The target is the PHF5-like protein of Hamiltosporidium tvaerminnensis: MAFKKSESIKRCGGILSKNRAMICDKCSTMCCICKDFLSTSYKAYICENCASFSPSCVICGYSIADNTAYYCFQCKTLEKDRDGCPMKHNF

The starting design is an 89-residue minibinder: SRLAEELRRLLSEMRAIVQKHRAEIIAAMRKGEPVEVVLSKEEMEKLERLRELAREFYRRNGLDVAKIENVKDPFRIAIKINVALNQVQ

Co-folded model of the target and the binder:
């Protein structure tokens, strides 16, 4: 089987807190919202629950996240930063 | 709803549990090991309550209950229900 159907991968969408989104080295070149290569950057934040329960990378969800995360100019222009906490999770 | 309200309350209480045991939880996650912390009876009861209510919330909203039942880690359950609560509001 070449592909596995994901039932849902959803952006958390919770109310942002002062907690910075964190990202691992392998993912740190990506926008935490759209995953495209990050060229210009805006500080990304996550909700209190994600900061508490998910201290791992905002993108991959399991790697140690030693870097702060950012989102790109395209996402800012499309106002995707207003869609709440960017932590992605398969629920 | 009353179920969603109770789940949000339990998530808030879960944050207190994580804060209390933060170093041990992070260490286990870095090693890729199950989280093994000594929890009080009250803390364990809260985790079990969270699982039960999350299962019910999934059922009531047509979500796949197996996604809750197949998860051993209560913190992953907390993450899943947090997302579900935000999505079905």
């Amino acid at each position: 089987m070449a592909f596995k159907k994901s039932e849902s991968i959803k952006r958390c969408g919770g109310i942002l807190s002062k907690n910075r989104a964190m990202i691992c080295d392998k993912c740190s070149t990506m926008c935490c919202i759209c995953k495209d290569f990050l060229s210009t950057s805006y500080k990304a934040y996550i909700c209190e629950n994600c900061a508490s329960f998910s201290p791992s990378c905002v993108i991959c969800g399991y790697s140690i996240a030693d870097n702060t995360a950012y989102y790109c100019f395209q996402c800012k222009t499309l106002e995707k930063d207003r869609d709440g906490c960017p932590m992605k999770h398969n629920f | 709803s009353r179920l969603a309200e109770e789940l949000r309350r339990l998530l808030s209480e879960m944050r207190a549990i994580v804060q209390k045991h933060r170093a041990e939880i992070i260490a286990a996650m870095r090693k890729g090991e199950p989280v093994e912390v000594v929890l009080s009876k009250e803390e364990m009861e809260k985790l079990e309550r969270l699982r039960e209510l999350a299962r019910e919330f999934y059922r009531r909203n047509g979500l796949d209950v197996a996604k809750i039942e197949n998860v051993k880690d209560p913190f992953r359950i907390a993450i899943k229900i947090n997302v579900a609560l935000n999505q079905v509001q």

The site runs from a helix bearing the target's N49 and F53 to the strand and loop around its K10, R11 and C12, and to its tail, H89 to F91. The target's P55 and I64 form a further nonpolar patch. The binder meets these surfaces mainly with helices 1 and 4. Every structure and binding effect described here is computed, not measured. All swaps are in the binder, and each variant is built on and compared with the current lead, initially the starting design.

## Positions 37, 67 and 87

Binder Q87 rests against the target's K10 and F91 and hydrogen-bonds to its R11 and C12 backbone. Binder K67 grazes the target's tail, while V37 makes no lasting contact. What does V37D+K67P+Q87R do?

It comes out behind in the prediction. P67 settles against the target's F91, but R87 loses the glutamine's contacts, and binder R15 leaves the target's E48. Arginine may be too long for those backbone bonds.

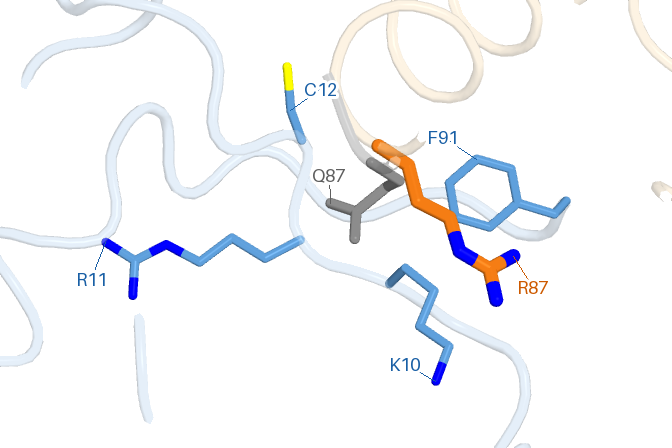
Q87R beside the target's K10, R11, C12 and F91, with the old side chain gray, the new one orange and target residues blue. The close-ups each come from a single predicted structure, whose polar contacts are dashed; the discussion ignores those that don't recur across predictions.

## Positions 11, 79 and 87

Binder L11 and I79 both touch the target's F53, and Q87 bonds to its backbone. How does L11K+I79W+Q87K fare?

The calculation strongly disfavors it and finds no reliable placement for the binder. A charge and a bulky ring may both disturb the nonpolar packing around that phenylalanine.

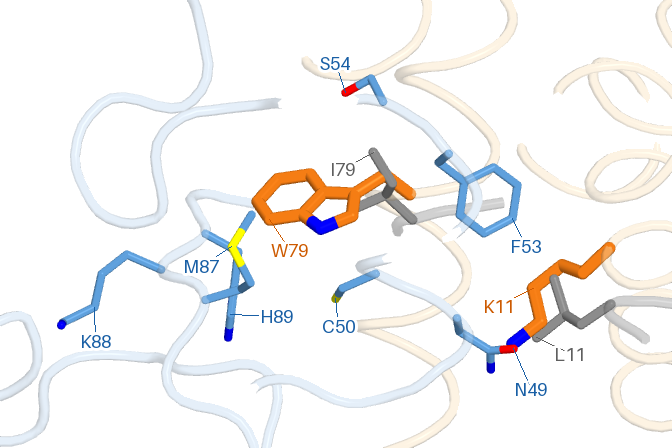
I79W and L11K near the target's C50, F53 and H89.

## Positions 30, 75 and 78

What about R30F+F75M+A78L, where binder R30 lies against the target's I64, A78 meets its F53, and F75 only brushes that ring?

This is computed to be unfavorable, with an uncertain binding position. Leucine may need more room than the alanine leaves.

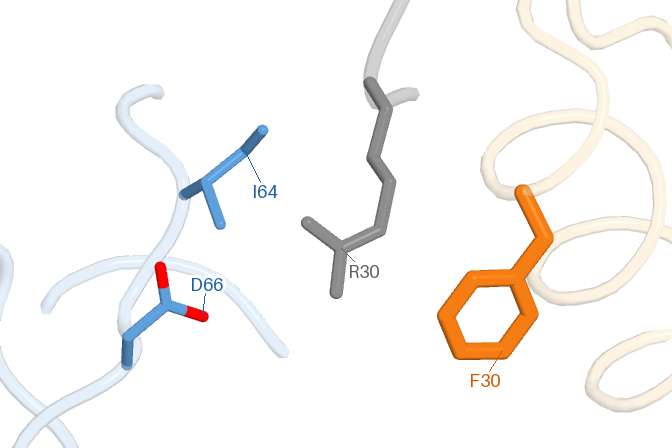
R30F overlaid on the earlier design's pose, with the target's I64 and D66.

## Positions 15, 75 and 87

Binder R15 spans the target's E48, N49, S52 and F53, hydrogen-bonding to N49. What happens with R15Y+F75N+Q87I, which also replaces the marginal F75 and backbone-bonding Q87?

The variant falls far behind in the prediction and has no dependable pose. Isoleucine's side chain cannot hydrogen-bond, and tyrosine probably substitutes poorly for a flexible, charged arginine.

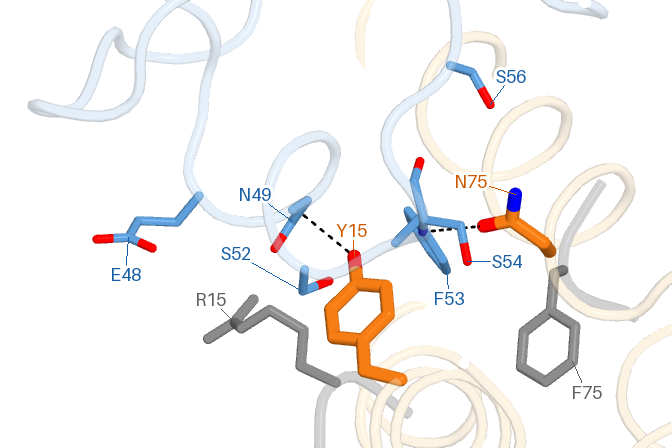
R15Y and F75N near the target's E48, N49, S52 and F53.

## Positions 11, 30 and 63

Binder L11, R30 and L63 touch the target's F53, I64 and F91, respectively. Where does L11I+R30N+L63Y land?

Far behind in the prediction, without a trustworthy docked structure. Three separate patches change shape together, so the cause is unclear.

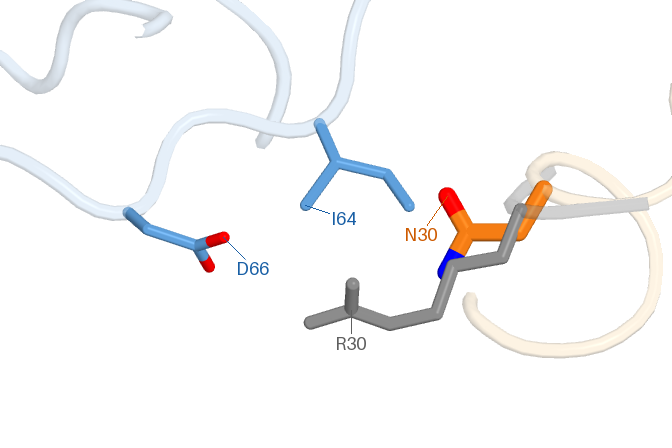
R30N superimposed on the earlier design's pose, beside the target's I64 and D66.

## Positions 15, 78 and 86

Binder R15 bonds to the target's N49, A78 meets its F53, and N86 bonds to its C12 backbone. What comes of R15L+A78L+N86Y?

It is computed to be highly unfavorable, and the binder's position is unresolved. Leucine cannot supply arginine's hydrogen bond, and the larger side chains at 78 and 86 may crowd the target.

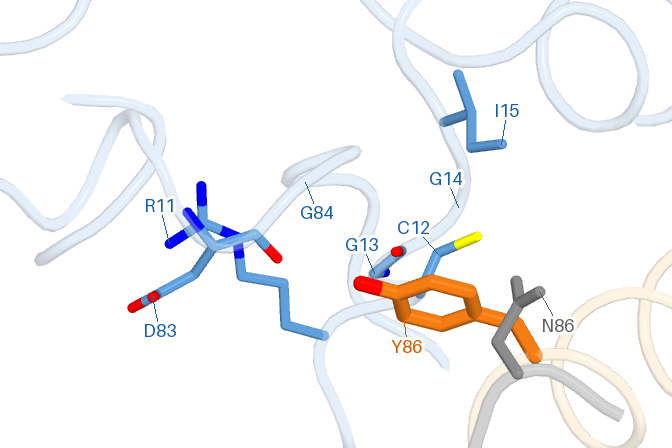
N86Y laid onto the earlier design's pose, near the target's C12, G13 and G14.

## Positions 30, 80 and 82

Binder K80 hydrogen-bonds to the target's N90 backbone, N82 bonds to its N49, and R30 touches its I64. How does R30Q+K80D+N82L compare?

The calculation disfavors it heavily, yielding no convincing complex. Aspartate reverses lysine's charge and leucine lacks asparagine's amide, so both polar links are plausibly lost.

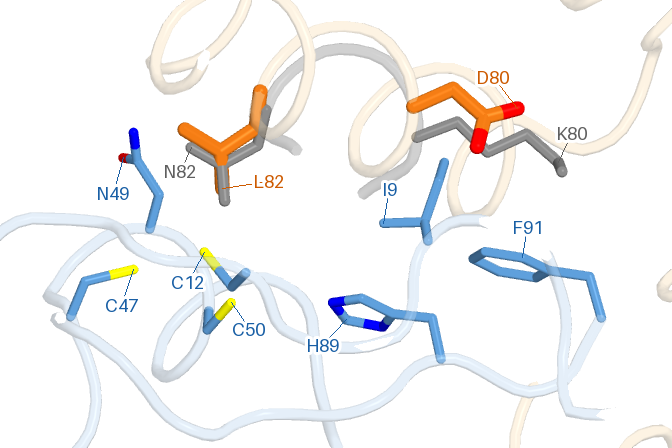
N82L and K80D with the target's N49, C50, H89 and F91.

## Positions 29, 79 and 88

Binder M29 touches the target's P55, I79 sits among its F53, S54 and H89, and V88 has no regular partner. What does M29Y+I79L+V88L bring?

It comes out ahead in the prediction and becomes the current lead. Y29 covers the target's P55 and I64, while L79 trades S54 for C50. L88 makes no lasting contact. Binder K80 adds a hydrogen bond to the target's N90, though N86 and Q87 lose theirs to its C12. The broad ring and differently branched leucine may fit these nonpolar surfaces better, but their shares cannot be separated.

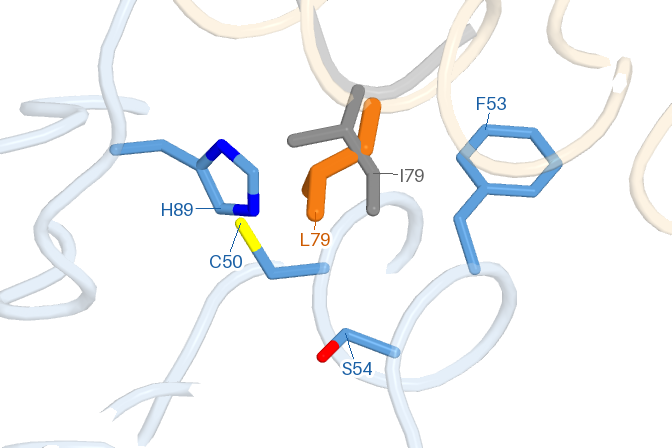
I79L among the target's C50, F53, S54 and H89.

## Positions 82 and 84

Binder N82 bonds to the target's N49, and A84 sits against its F91. What is the effect of N82M+A84M?

The variant is computed to be very unfavorable, with no clear way to dock. Like leucine earlier, methionine at 82 lacks the bonding amide, and at 84 it may be too large.

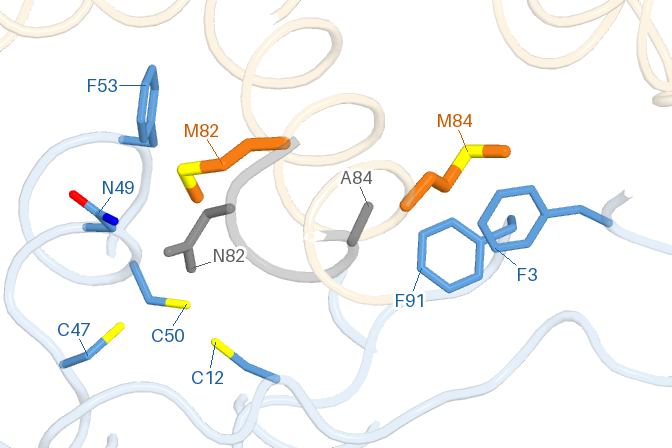
N82M and A84M near the target's N49, F53 and F91.

## Positions 75 and 78

Binder A78 contacts the target's F53, which F75 merely skims. How does F75I+A78K turn out?

It trails by a wide margin in the prediction, and its pose is uncertain. Lysine probably brings unwelcome bulk and charge to a close nonpolar contact.

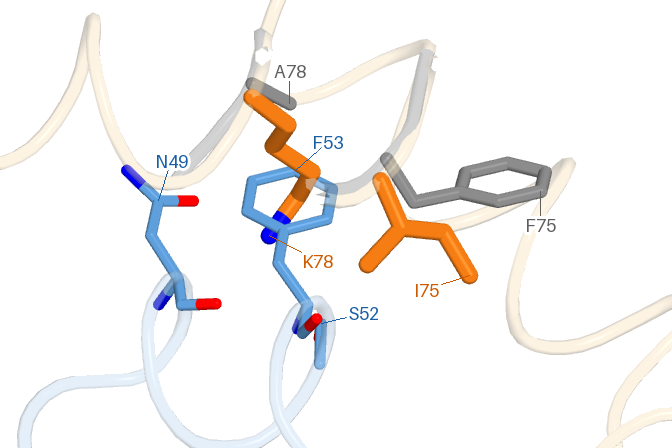
A78K and F75I overlaid on the earlier design's pose, beside the target's N49, S52 and F53.

## Positions 18 and 29

Binder V18 touches the target's F53, and Y29 covers its P55 and I64. What follows from V18I+Y29M, which restores the original methionine?

The calculation strongly disfavors it. Yet both residues keep their partners, binder I26 and N82 gain packing, and Q87 regains its bond to the target's C12. The contacts do not explain this result.

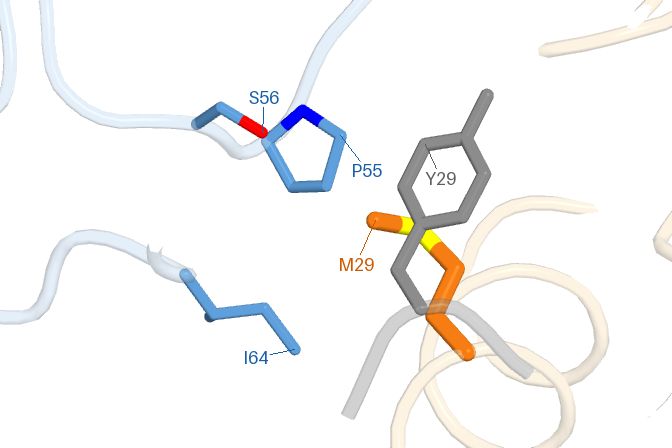
Y29M with the target's P55, S56 and I64.

## Positions 77 and 87

Binder I77 has no consistent target contact. Q87 lies against the target's K10 and F91 and bonds to its R11 backbone. What does I77Y+Q87H change?

This pair is computed to be highly favorable and becomes the current lead. H87 keeps the glutamine's contacts and adds a backbone-to-backbone hydrogen bond with the target's C12. Binder K80 now also touches the target's F91, and V83 its H89. Histidine's compact polar ring may seat this end of helix 4 better, although Y77, still without a regular target partner, could contribute indirectly.

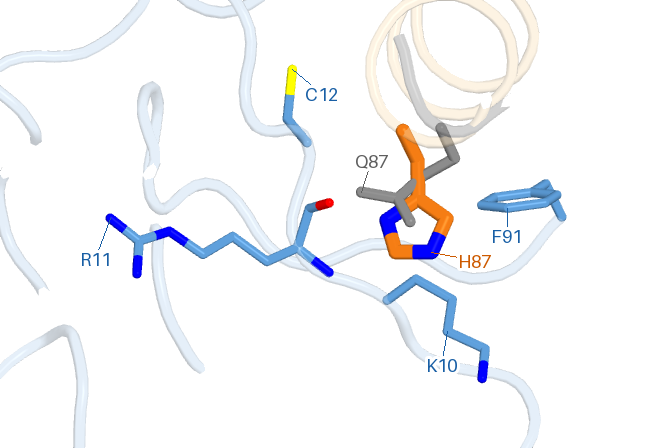
Q87H beside the target's K10, R11, C12 and F91.

## Positions 15 and 30

Binder R15 bonds to the target's N49. In the current lead, R30 touches the target's I64 and forms a salt bridge with its D66. How does R15K+R30N do?

It comes out far behind in the prediction, with no reliable pose. Lysine keeps the charge but lacks arginine's broad bonding group, and neutral asparagine cannot make the salt bridge. Either could matter.

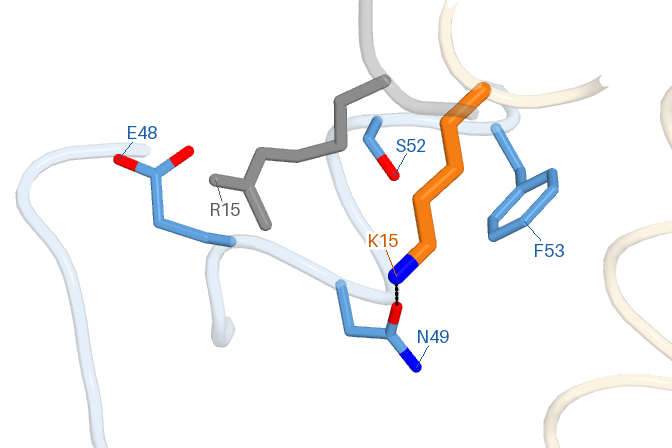
R15K near the target's E48, N49, S52 and F53.

## Positions 11, 15 and 29

Binder L11 and R15 both meet the target's F53, while Y29 covers its P55 and I64. What about L11E+R15Y+Y29K?

The calculation weighs heavily against it and cannot place the binder with confidence. Charges at 11 and 29 likely suit these nonpolar patches poorly, and the arginine is gone too.

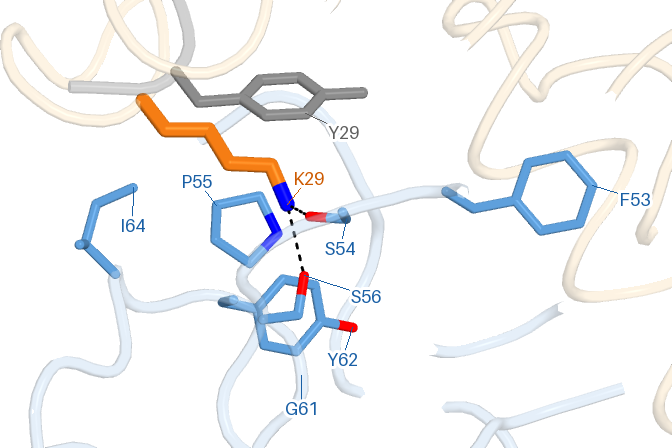
Y29K near the target's F53, P55 and I64.

## Positions 15 and 83

Binder R15 reaches across the target's helix, and V83 nestles among its C12, H89 and F91. Where does R15Q+V83A rank?

It is computed to be very unfavorable, with the docking left unsettled. Glutamine gives up reach and charge, while alanine may leave a gap.

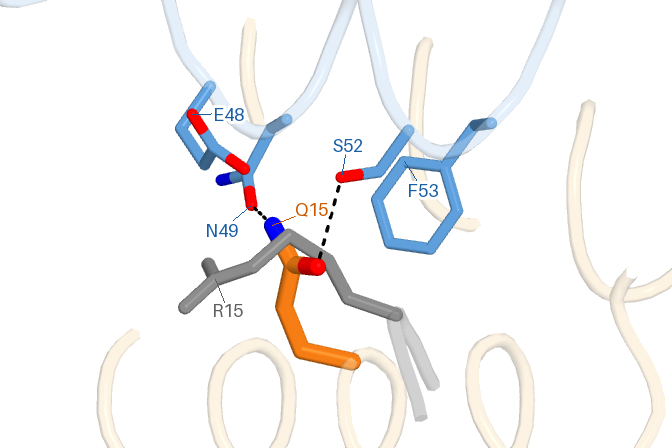
R15Q with the target's E48, N49, S52 and F53.

## Positions 58 and 78

Binder Y58, in helix 2, just reaches the target's F91, and A78 meets its F53. What does Y58P+A78I do?

The prediction puts it far behind and offers no firm pose. Proline may break the binder's helix, and isoleucine may overcrowd the phenylalanine.

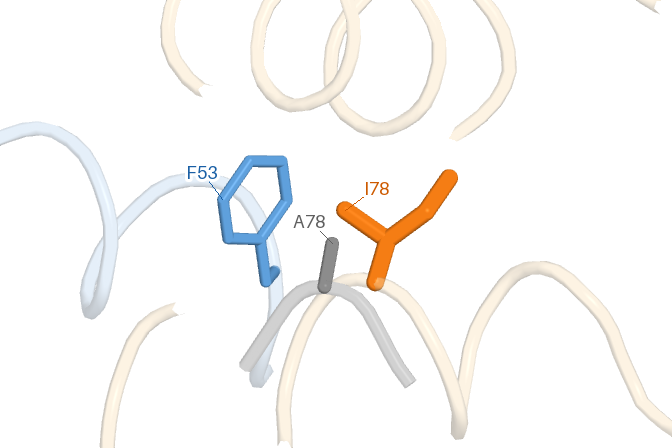
A78I superimposed on the earlier design's pose, beside the target's F53.

## Positions 30 and 78

Binder R30 pairs with the target's D66, and A78 lies against its F53. What is the verdict on R30L+A78V?

It is strongly disfavored by the calculation, again without a dependable placement. Leucine cannot form the salt bridge, and even valine may be too big at 78.

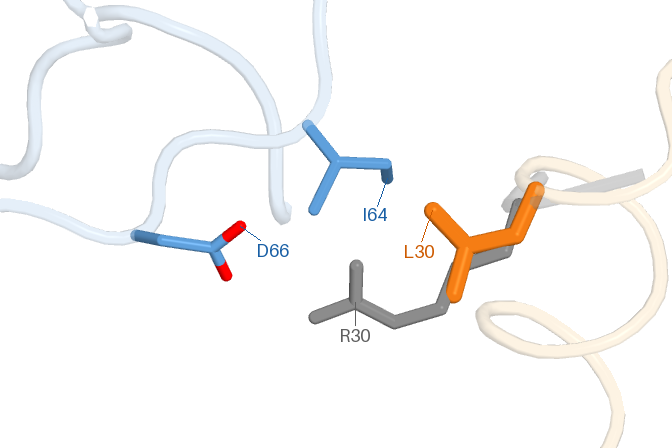
R30L laid onto the earlier design's pose, with the target's I64 and D66.

## Positions 58 and 83

Binder Y58 grazes the target's F91, while V83 contacts its C12, H89 and F91. How does Y58I+V83I fare?

It comes out far behind in the prediction. I83 keeps valine's partners, but I58 makes no lasting contact. Binder K80 loses a bond to the target's N90, and H87 loses its C12 backbone bond and F91 contact. The extra carbon at 83 may nudge helix 4 away, or the smaller residue at 58 may weaken the binder's own packing.

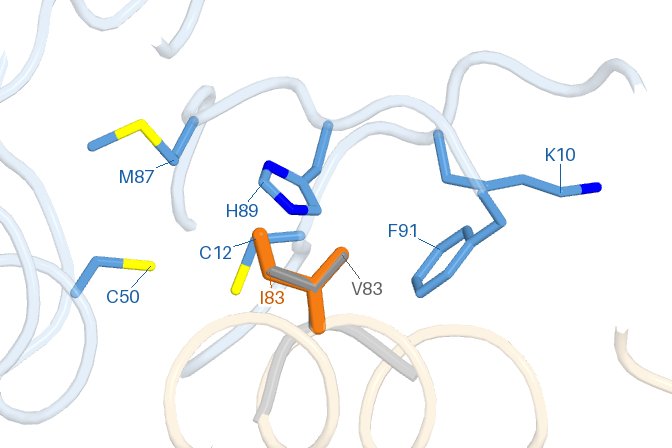
V83I among the target's C12, H89 and F91.

## What this target wants

The best design carries M29Y+I77Y+I79L+Q87H+V88L. It comes out far ahead of the start in the prediction, with a confidently modelled interface: SRLAEELRRLLSEMRAIVQKHRAEIIAAYRKGEPVEVVLSKEEMEKLERLRELAREFYRRNGLDVAKIENVKDPFRYALKINVALNHLQ

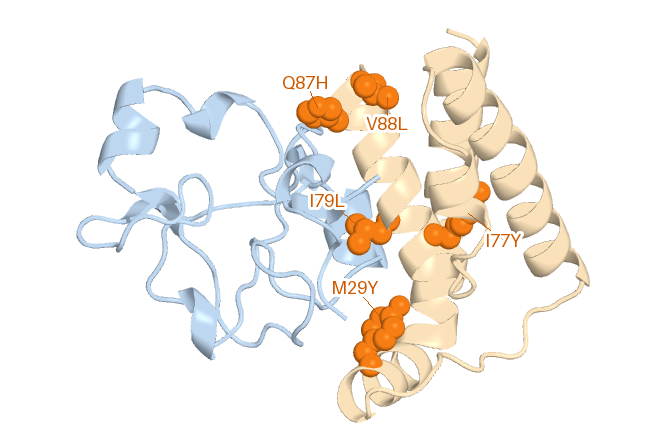
The final complex, with the target pale blue, the binder pale orange and side chains that differ from the start as orange spheres.

No swap was tested alone, so these preferences are inferences. The predictions favor a close nonpolar fit around the target's F53, supplied by binder L11, M14, V18, A78 and L79. Position 78 seems to need a small side chain, since every variant enlarging it is disfavored. Binder Y29 offers a broad ring to the target's P55 and I64, while L63, V83, A84 and L88 surround its F91, with valine the apparent best size at 83.

Among polar contacts, the predictions favor binder R15 and N82 bonding to the target's N49, R30 pairing with its D66, K80 bonding to its N90, and H87 against its R11 and C12 backbone. They argue against replacing either arginine, putting a nonpolar residue at 82, adding charge to the nonpolar patches, or adding bulk where the fit is already close.